# Substitutions in a nanobody against a PTS EIIA domain

The target is a PTS EIIA type-4 domain-containing protein from Bacillota.

Target sequence: MIGLIVTGHANFGSGMTSSVNLIAGEQEAYRYVDFLPTYGTEELTEEIAKAMDELKDCEGIIIFTDLMGGSPFNVAASLGHGKENVRIVAGTNLPMLVEIVMSRKFMDDLDGLVESVLETGKEQVTKYEFKQVVQEESEDGI

Starting nanobody, numbered sequentially along the chain: QVQLVESGGGLVQAEGSLRLSCLVSGDVTEYVSIGWYRQAPGKQREFVARIYFESFIGYADSVRGRFTISKDNSKKTLYLQMGSLQPEDTAVYYCRLKGRGIYWGQGTQVTVSS

In silico complex, binder last:
């Protein structure tokens, strides 16, 4: 199982997790860390390291962060440096998280998982066009 | 393994319509998305339309309102209904499934004449 950590400014971690739980249910091997306004980088580092330790029995860990170059990203990159089984992602959106909680159940290639969620995250960023009536798909889903 | 076989391509006049099909075969238990991509001569392959997760549908801006993606699970078939076709829609259209791996079909040629 690939473990997941979601971290970002303020309630990014807990907020994204609440949406993931609604859509995909409660997740095992999943942690979040909020970079609260009262935190310094030392407290953030301790919390991310604790989450990584709680996931140490996982085959790998993907750490999802909000802003590239922000403290959550920089701390995660520092803690993961030199670790073969850790990956750091920035610019996280909800489609990426909904995908990873599904795809990790049948895919265990750490780099493959990361590349797949990056593709999805980029593809899901779009705009609505008001030119014509939008057609809804049928109810037989996938 | 998973196999994807596209059909329904061909030559059509501008403003015409065409329906593409993609038959999915093999051991497919779970997957993240299934969709259509296209590649015009001299261009990079680009996203067209996708069914994602529990029926979320996305379209490229260039086809929104003209193309409709759908599927029939009982027939294991993905469809792309293409309307109001223009010469710029001329391309090879590929079916793609993102599951345990990424699977592509062989492609089907769509040519729109003016």
């Amino acid at each position: 199982m690939i473990g997941l950590i979601v971290t970002g400014h303020a309630n990014f971690g807990s907020g994204m997790t609440s949406s993931v739980n609604l859509i995909a249910g409660e997740q095992e091997a999943y942690r979040y860390v909020d970079f609260l306004p009262t935190y310094g980088t030392e407290e953030l580092t301790e919390e991310i390291a604790k989450a990584m330790d709680e996931l140490k029995d996982c085959e790998g860990i993907i750490i999802f962060t909000d802003l590239m170059g922000g403290s959550p990203f920089n701390v995660a990159a520092s803690l993961g440096h030199g670790k073969e089984n850790v990956r750091i992602v920035a610019g996280t959106n909800l489609p990426m998280l909904v995908e990873i909680v599904m795809s990790r159940k049948f895919m265990d290639d750490l780099d493959g998982l990361v590349e797949s969620v990056l593709e999805t995250g980029k593809e899901q960023v779009t705009k609505y066009e008001f030119k014509q009536v939008v057609q809804e798909e049928s109810e037989d889903g996938i | 393994q998973v196999q994807l076989v596209e059909s329904g391509g061909g030559l059509v006049q501008a403003e015409g319509s065409l329906r593409l099909s993609c038959l999915v075969s093999g051991d497919v238990t779970e997957y993240v998305s299934i969709g259509w991509y296209r590649q015009a001569p001299g261009k990079q392959r680009e996203f067209v339309a996708r069914i994602y997760f529990e029926s979320f549908i996305g379209y490229a801006d260039s086809v929104r309102g003209r193309f409709t993606i759908s599927k029939d699970n009982s027939k294991k078939t993905l469809y792309l209904q293409m309307g109001s076709l223009q010469p710029e829609d001329t391309a090879v259209y590929y079916c793609r499934l993102k599951g345990r791996g990424i699977y592509w079909g062989q492609g089907t040629q769509v040519t729109v004449s003016s």

All structures and outcomes here are computed predictions, and none has been measured in a laboratory.

## Tyrosine 31 to lysine, isoleucine 57 to glycine

This variant scores far below the starting design, which remains the parent sequence. Tyr31 in CDR1 only grazes the target's Met102 and Phe106, and Ile57 in CDR2 has no stable partner. The variant cannot be placed reliably, and such sparse contacts do not explain the loss.

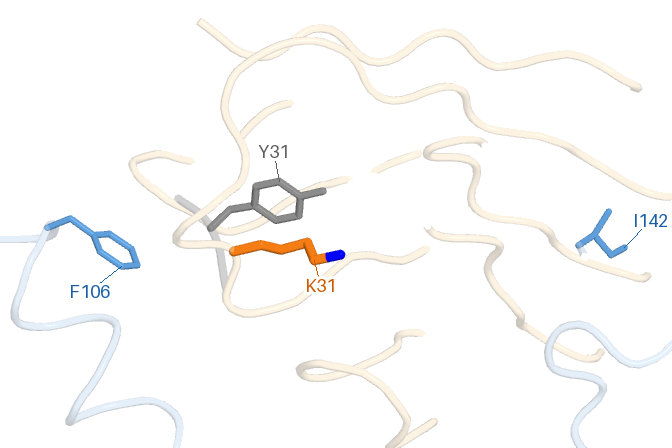
Tyrosine 31 to lysine, with the old side chain gray, the new one orange, and target residues Phe106 and Ile142 blue. Only one of the repeated predictions is pictured each time, with dashes for its possible hydrogen bonds; the text follows the consensus of the predictions, so the two can differ.

## Phenylalanine 53 to methionine, serine 55 to arginine, arginine 96 to asparagine

Together these substitutions are predicted to destabilize the complex. In the parent sequence, Phe53 rests against target Val98, Glu99 and Met102, Arg96 forms a salt bridge with target Glu119, and Ser55 makes no lasting contact. No dependable pose emerges, but losing either the ring or the charge pair could be responsible.

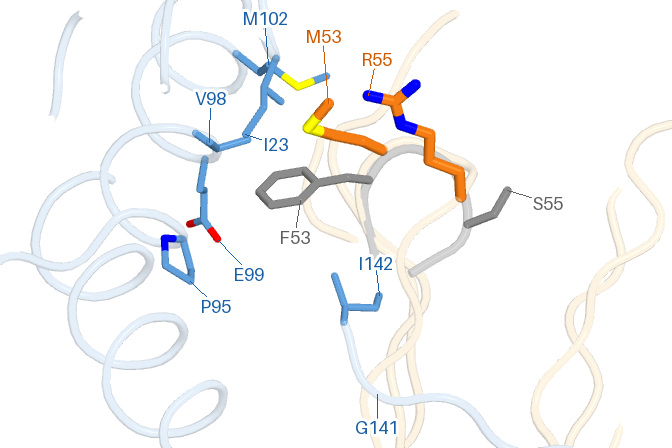
Phenylalanine 53 to methionine and serine 55 to arginine, with target Val98, Glu99 and Met102.

## Isoleucine 34 to arginine, serine 55 to tyrosine, isoleucine 57 to alanine

The variant comes out behind in the prediction. None of the replaced residues consistently touches the target, and the new pose is uncertain, so contacts offer no explanation. Position 34 usually points into a nanobody's core, where a charge could disturb the fold.

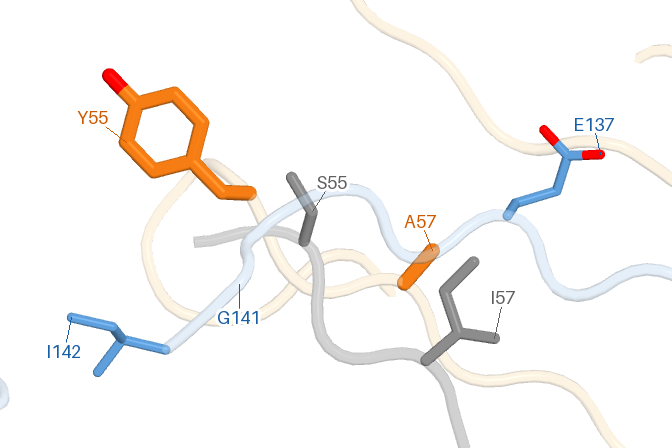
Serine 55 to tyrosine and isoleucine 57 to alanine, with target Glu137, Gly141 and Ile142.

## Arginine 50 to lysine, glutamate 54 to leucine, arginine 100 to asparagine

This combination scores above the parent sequence and replaces it. Where Arg50 pairs with target Glu123, Lys50 bridges to both Glu119 and Glu123. Leu54 lies against target Met102, putting a hydrophobic contact in place of an unpartnered acid. Asn100 gives up the arginine's hydrogen bond to the backbone of target Phe106 and only brushes that region.

The nanobody also shifts: its Tyr52 now hydrogen-bonds to target Glu123, while its Val32 and Phe53 reach target Met102 and Pro95, respectively. Better charge pairing and added nonpolar contact may both contribute, but no single substitution can take the credit.

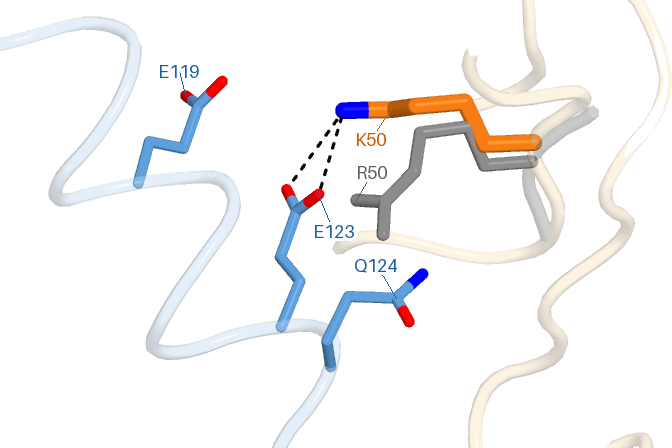
Arginine 50 to lysine, with target Glu119, Glu123 and Gln124.

## Tyrosine 52 to methionine, lysine 98 to arginine

The pair comes out far behind the new parent sequence. Methionine lacks the hydroxyl that Tyr52 offers target Glu123, as well as the ring that meets Thr120 and Gln124. The nanobody's Lys98 pairs with target Glu99 and Glu119 and hydrogen-bonds to Ser116 and Thr120; arginine keeps the charge but alters the geometry. Without a trustworthy pose, either change could be at fault.

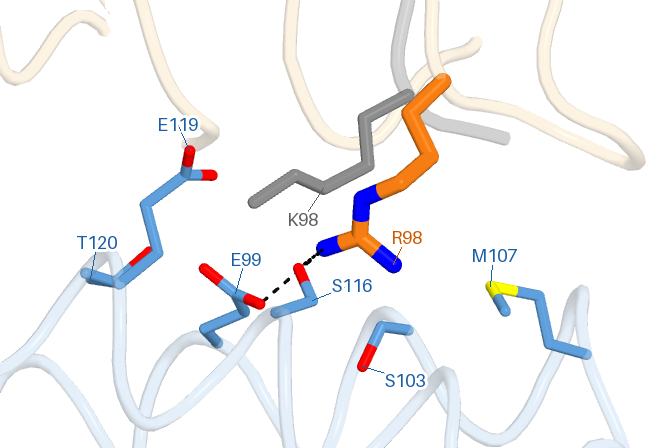
Lysine 98 to arginine, with target Glu99, Ser116, Glu119 and Thr120.

## Lysine 50 to arginine, asparagine 100 to arginine

Restoring both arginines while keeping Leu54 is predicted to destabilize the complex. Arg100 regains contact with target Phe106, but Arg50 pairs with target Glu123 and misses Glu119. Nanobody Phe53 also leaves target Pro95. Leu54 alone therefore does not reproduce the earlier gain: Lys50, Asn100 or both contribute.

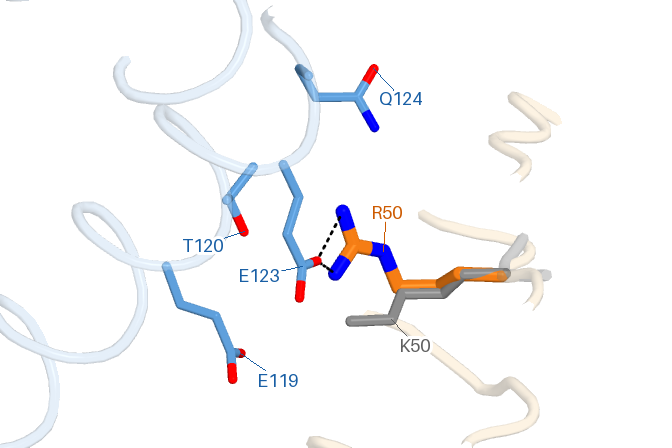
Lysine 50 to arginine, with target Glu119 and Glu123.

## Lysine 50 to arginine, tyrosine 52 to phenylalanine, asparagine 100 to arginine

This variant scores below the parent sequence. Arg50 again misses target Glu119, while Arg100 hydrogen-bonds to the backbone of target Phe106. Lacking a hydroxyl, Phe52 loses the bond to target Glu123 and settles against Val98, Glu99 and Thr120. The arginines lose ground even without this change, so the hydroxyl's own value is unclear.

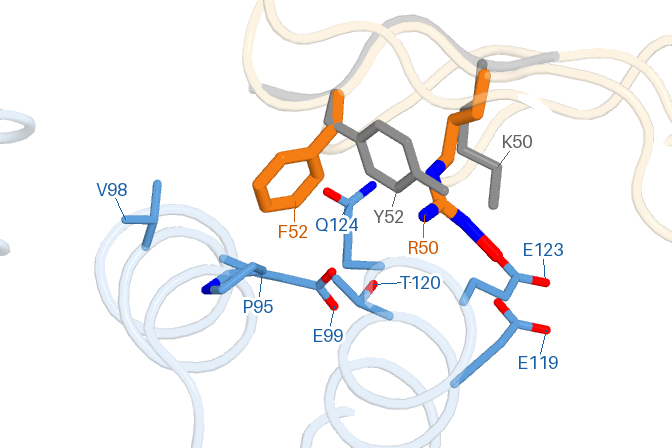
Tyrosine 52 to phenylalanine and lysine 50 to arginine, with target Val98, Glu99, Thr120 and Glu123.

## Glutamate 30 to glutamine, valine 32 to leucine

The prediction puts this variant far behind. In the parent sequence, both CDR1 residues touch target Phe106, and Val32 also nestles against target Glu99, Met102 and Ser103. Leucine may be too large for that space, although the unresolved pose and the accompanying substitution leave this an inference.

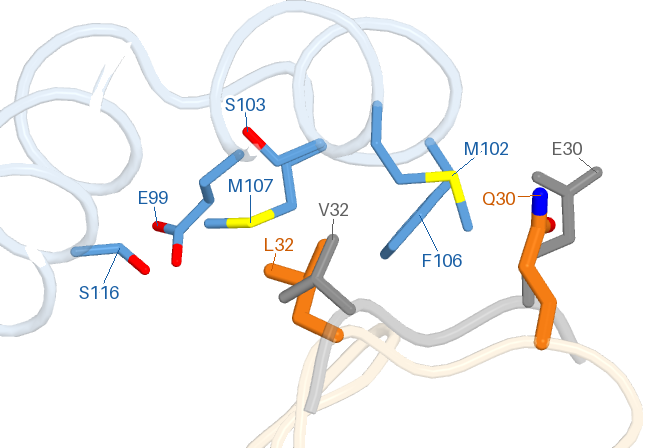
Valine 32 to leucine and glutamate 30 to glutamine, with target Glu99, Met102, Ser103 and Phe106.

## Phenylalanine 53 to tyrosine, glycine 99 to lysine

These substitutions score below the parent sequence. Tyr53 keeps target Val98 and Met102 but loses Pro95, Glu99 and Thr120. Lys99 reaches target Phe106, which the glycine only skims. In the shifted pose, nanobody Lys98 loses hydrogen bonds to target Thr120 and the Ser116 backbone, suggesting that extra bulk at one position or both displaces useful contacts.

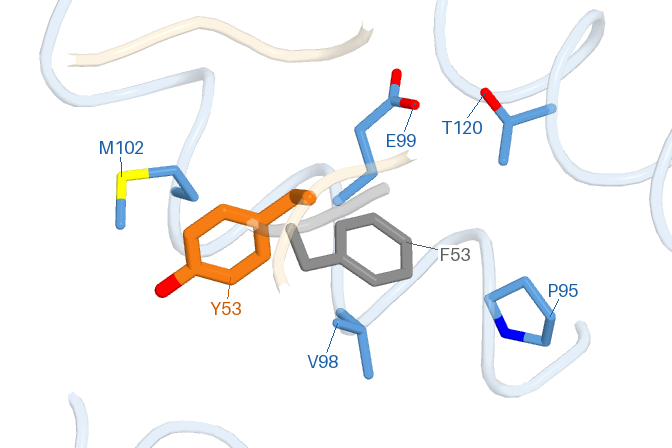
Phenylalanine 53 to tyrosine, with target Pro95, Val98, Glu99 and Met102.

## Phenylalanine 53 to leucine, isoleucine 57 to aspartate, lysine 98 to arginine

This set is predicted to stabilize the complex, and all three substitutions enter the parent sequence. The pose shifts, with Leu53 lying farther along the target helix, against Met102, Ser103 and Phe106. Asp57 gains a backbone hydrogen bond to target Gln124. Arg98 keeps the salt bridge to target Glu119 and contact with Ser116, but loses the rest of the lysine's network.

Elsewhere, nanobody Phe56 meets target Gln124 and nanobody Arg64 hydrogen-bonds to target Thr126, while Val32 withdraws from target Met102 and Ser103. The benefit may come from this overall reseating. Arg98 is evidently acceptable here, which casts suspicion on Met52 in their earlier pairing.

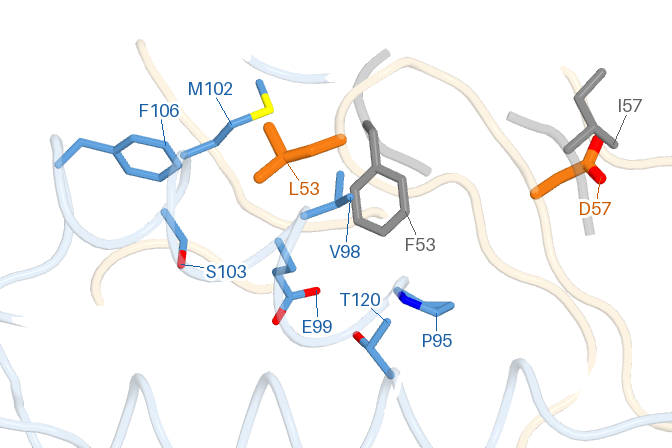
Phenylalanine 53 to leucine and isoleucine 57 to aspartate, with target Met102, Ser103 and Phe106.

## Valine 32 to leucine, leucine 54 to phenylalanine, arginine 98 to histidine

Against the updated parent sequence, this variant comes out far behind, and its placement is unreliable. Histidine, shorter and mostly neutral, is unlikely to preserve the salt bridge from Arg98 to target Glu119. The larger Leu32 and Phe54 may also crowd the target helix bearing Glu99, Met102 and Phe106.

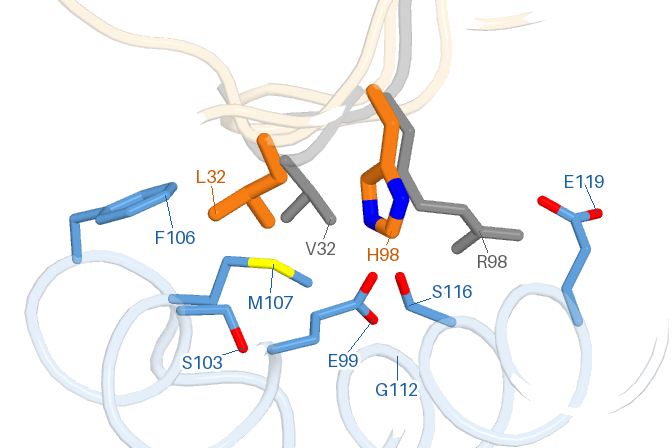
Valine 32 to leucine and arginine 98 to histidine, laid onto the parent's pose, with target Glu99, Phe106, Ser116 and Glu119.

## Glutamate 30 to arginine, lysine 50 to arginine, tyrosine 52 to serine

The result scores far below the parent sequence. Arg30 still touches target Phe106, and Arg50 here pairs with both target Glu119 and Glu123, so that arrangement is not unique to lysine. Ser52, however, loses the tyrosine's hold on target Thr120 and Glu123. The nanobody moves, breaking hydrogen bonds from its Asp57 to target Gln124 and from its Asp61 and Arg64 to target Thr126. Removal of the ring is a plausible cause, though not an isolated one.

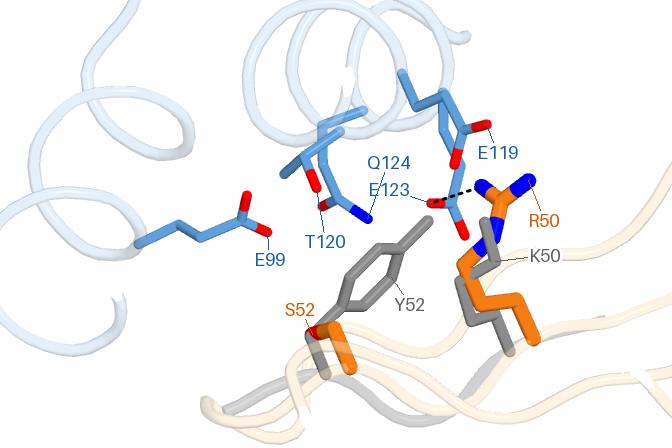
Lysine 50 to arginine and tyrosine 52 to serine, with target Glu119, Thr120 and Glu123.

## Tyrosine 31 to serine, tyrosine 52 to phenylalanine, glycine 99 to aspartate

These changes are predicted to destabilize the complex greatly, leaving no clear pose. Phe52 cannot supply the tyrosine's hydrogen bond to target Glu123. Tyr31 and Gly99 make only glancing contact with target Phe106 and Met107, respectively, but may shape their loops. Asp99 also brings negative charge toward an acidic surface.

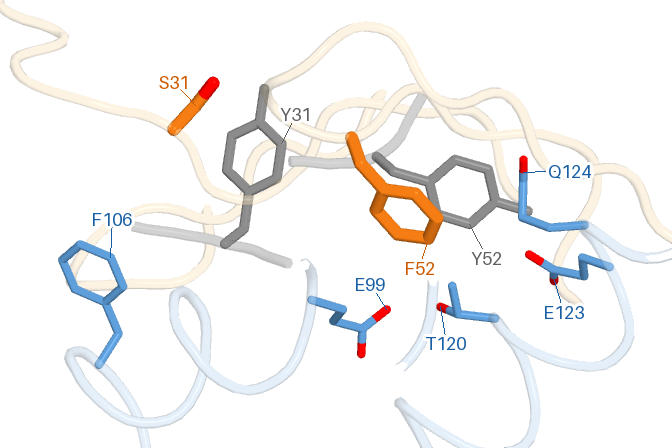
Tyrosine 52 to phenylalanine and tyrosine 31 to serine, with target Phe106, Thr120 and Glu123.

## Tyrosine 31 to valine, tyrosine 52 to leucine, glycine 99 to valine

With aliphatic residues at the same positions, the variant comes out far behind. Leu52 offers neither the ring that meets target Thr120 nor the hydroxyl for Glu123, and branched Val99 may restrict CDR3. The pose is undetermined, but this loss occurs without any added charge.

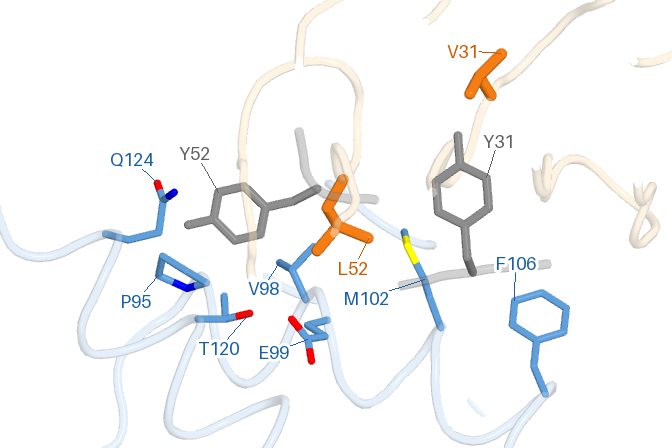
Tyrosine 52 to leucine and tyrosine 31 to valine, with target Met102, Phe106 and Thr120.

## Tyrosine 52 to methionine, glycine 99 to alanine

This pair scores far below the parent sequence and yields no credible placement. Nanobody Tyr31 is intact, so a large loss does not require its removal. Losing the contacts of Tyr52 with target Thr120 and Glu123 is the simplest explanation, although the loop may also need glycine's flexibility at position 99.

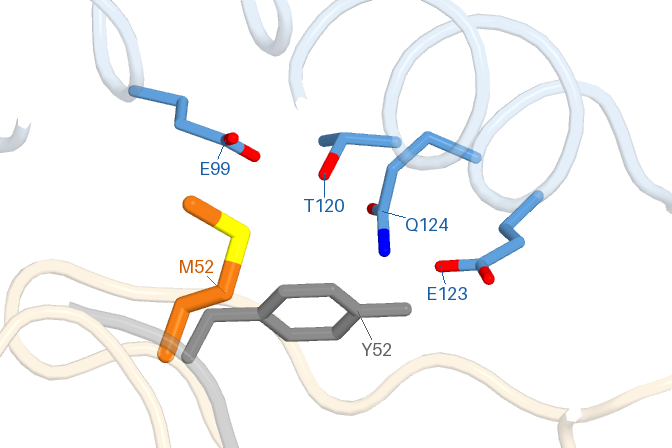
Tyrosine 52 to methionine, with target Thr120, Glu123 and Gln124.

## Glutamate 30 to aspartate, leucine 54 to isoleucine, arginine 96 to tyrosine

A large destabilization of the complex is predicted. Tyr96 cannot replace the arginine's salt bridge to target Glu119. The subtler substitutions shorten the side chain touching target Phe106 and move a branch point beside target Met102. The lost charge is a reasonable suspect, but there is no reliable pose to check it against.

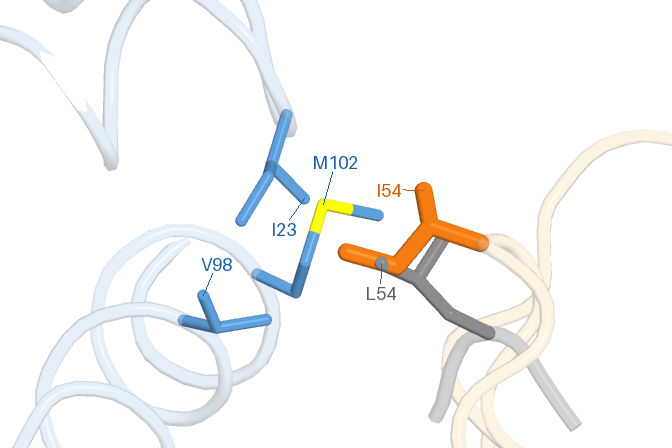
Leucine 54 to isoleucine, with target Ile23, Val98 and Met102.

## Phenylalanine 56 to methionine, glycine 58 to alanine

The variant comes out ahead in the prediction, and both substitutions are kept. Whereas Phe56 leans on target Gln124, the flexible Met56 reaches the nonpolar ring of target Pro95. Gly58 hardly meets target Gln124, but Ala58 sits against target Glu123. Either change, or both, may improve the fit of CDR2.

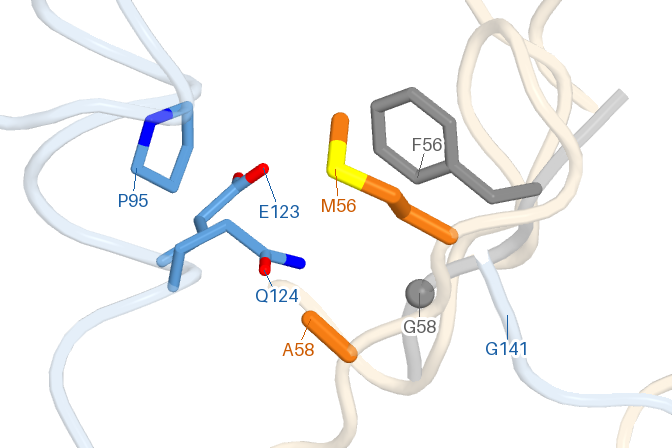
Phenylalanine 56 to methionine and glycine 58 to alanine, with target Pro95, Glu123 and Gln124.

## The combined substitutions

The best design carries Lys50, Leu53, Leu54, Met56, Asp57, Ala58, Arg98 and Asn100. It scores far above the starting nanobody, and its interface is predicted with confidence.

Final sequence: QVQLVESGGGLVQAEGSLRLSCLVSGDVTEYVSIGWYRQAPGKQREFVAKIYLLSMDAYADSVRGRFTISKDNSKKTLYLQMGSLQPEDTAVYYCRLRGNGIYWGQGTQVTVSS

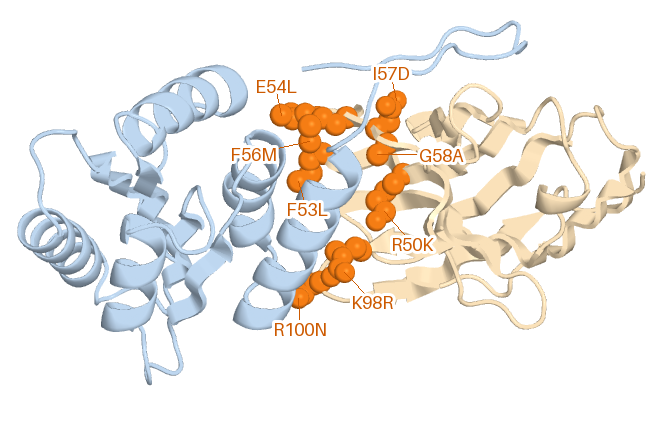
The final complex, with the target pale blue, the nanobody pale orange, and side chains that differ from the start as orange spheres.

## What the predictions favor

The predictions favor positive charge facing the target's acidic helix. Nanobody Lys50 pairs with target Glu119 and Glu123, and nanobody Arg96 and Arg98 also engage Glu119. Beside them, tyrosine is preferred at position 52, supplying a ring against target Thr120 and a hydrogen bond to Glu123.

Around this polar center, moderately sized hydrophobic side chains fare well: Leu53 and Leu54 on target Met102, Met56 on target Pro95, and Val32, alongside Glu30, on target Phe106. Small Ala58 fits against target Glu123, while Asp57 and Asp61 hydrogen-bond to target Gln124 and Thr126, respectively.

The nanobody changes to avoid are replacing Tyr52, removing positive charge at 96 or 98, and enlarging Val32 or Gly99. Variants that alter Glu30 or Tyr31 also fall behind. Because these substitutions all come in combinations, the predictions support the overall pattern more firmly than any single residue choice.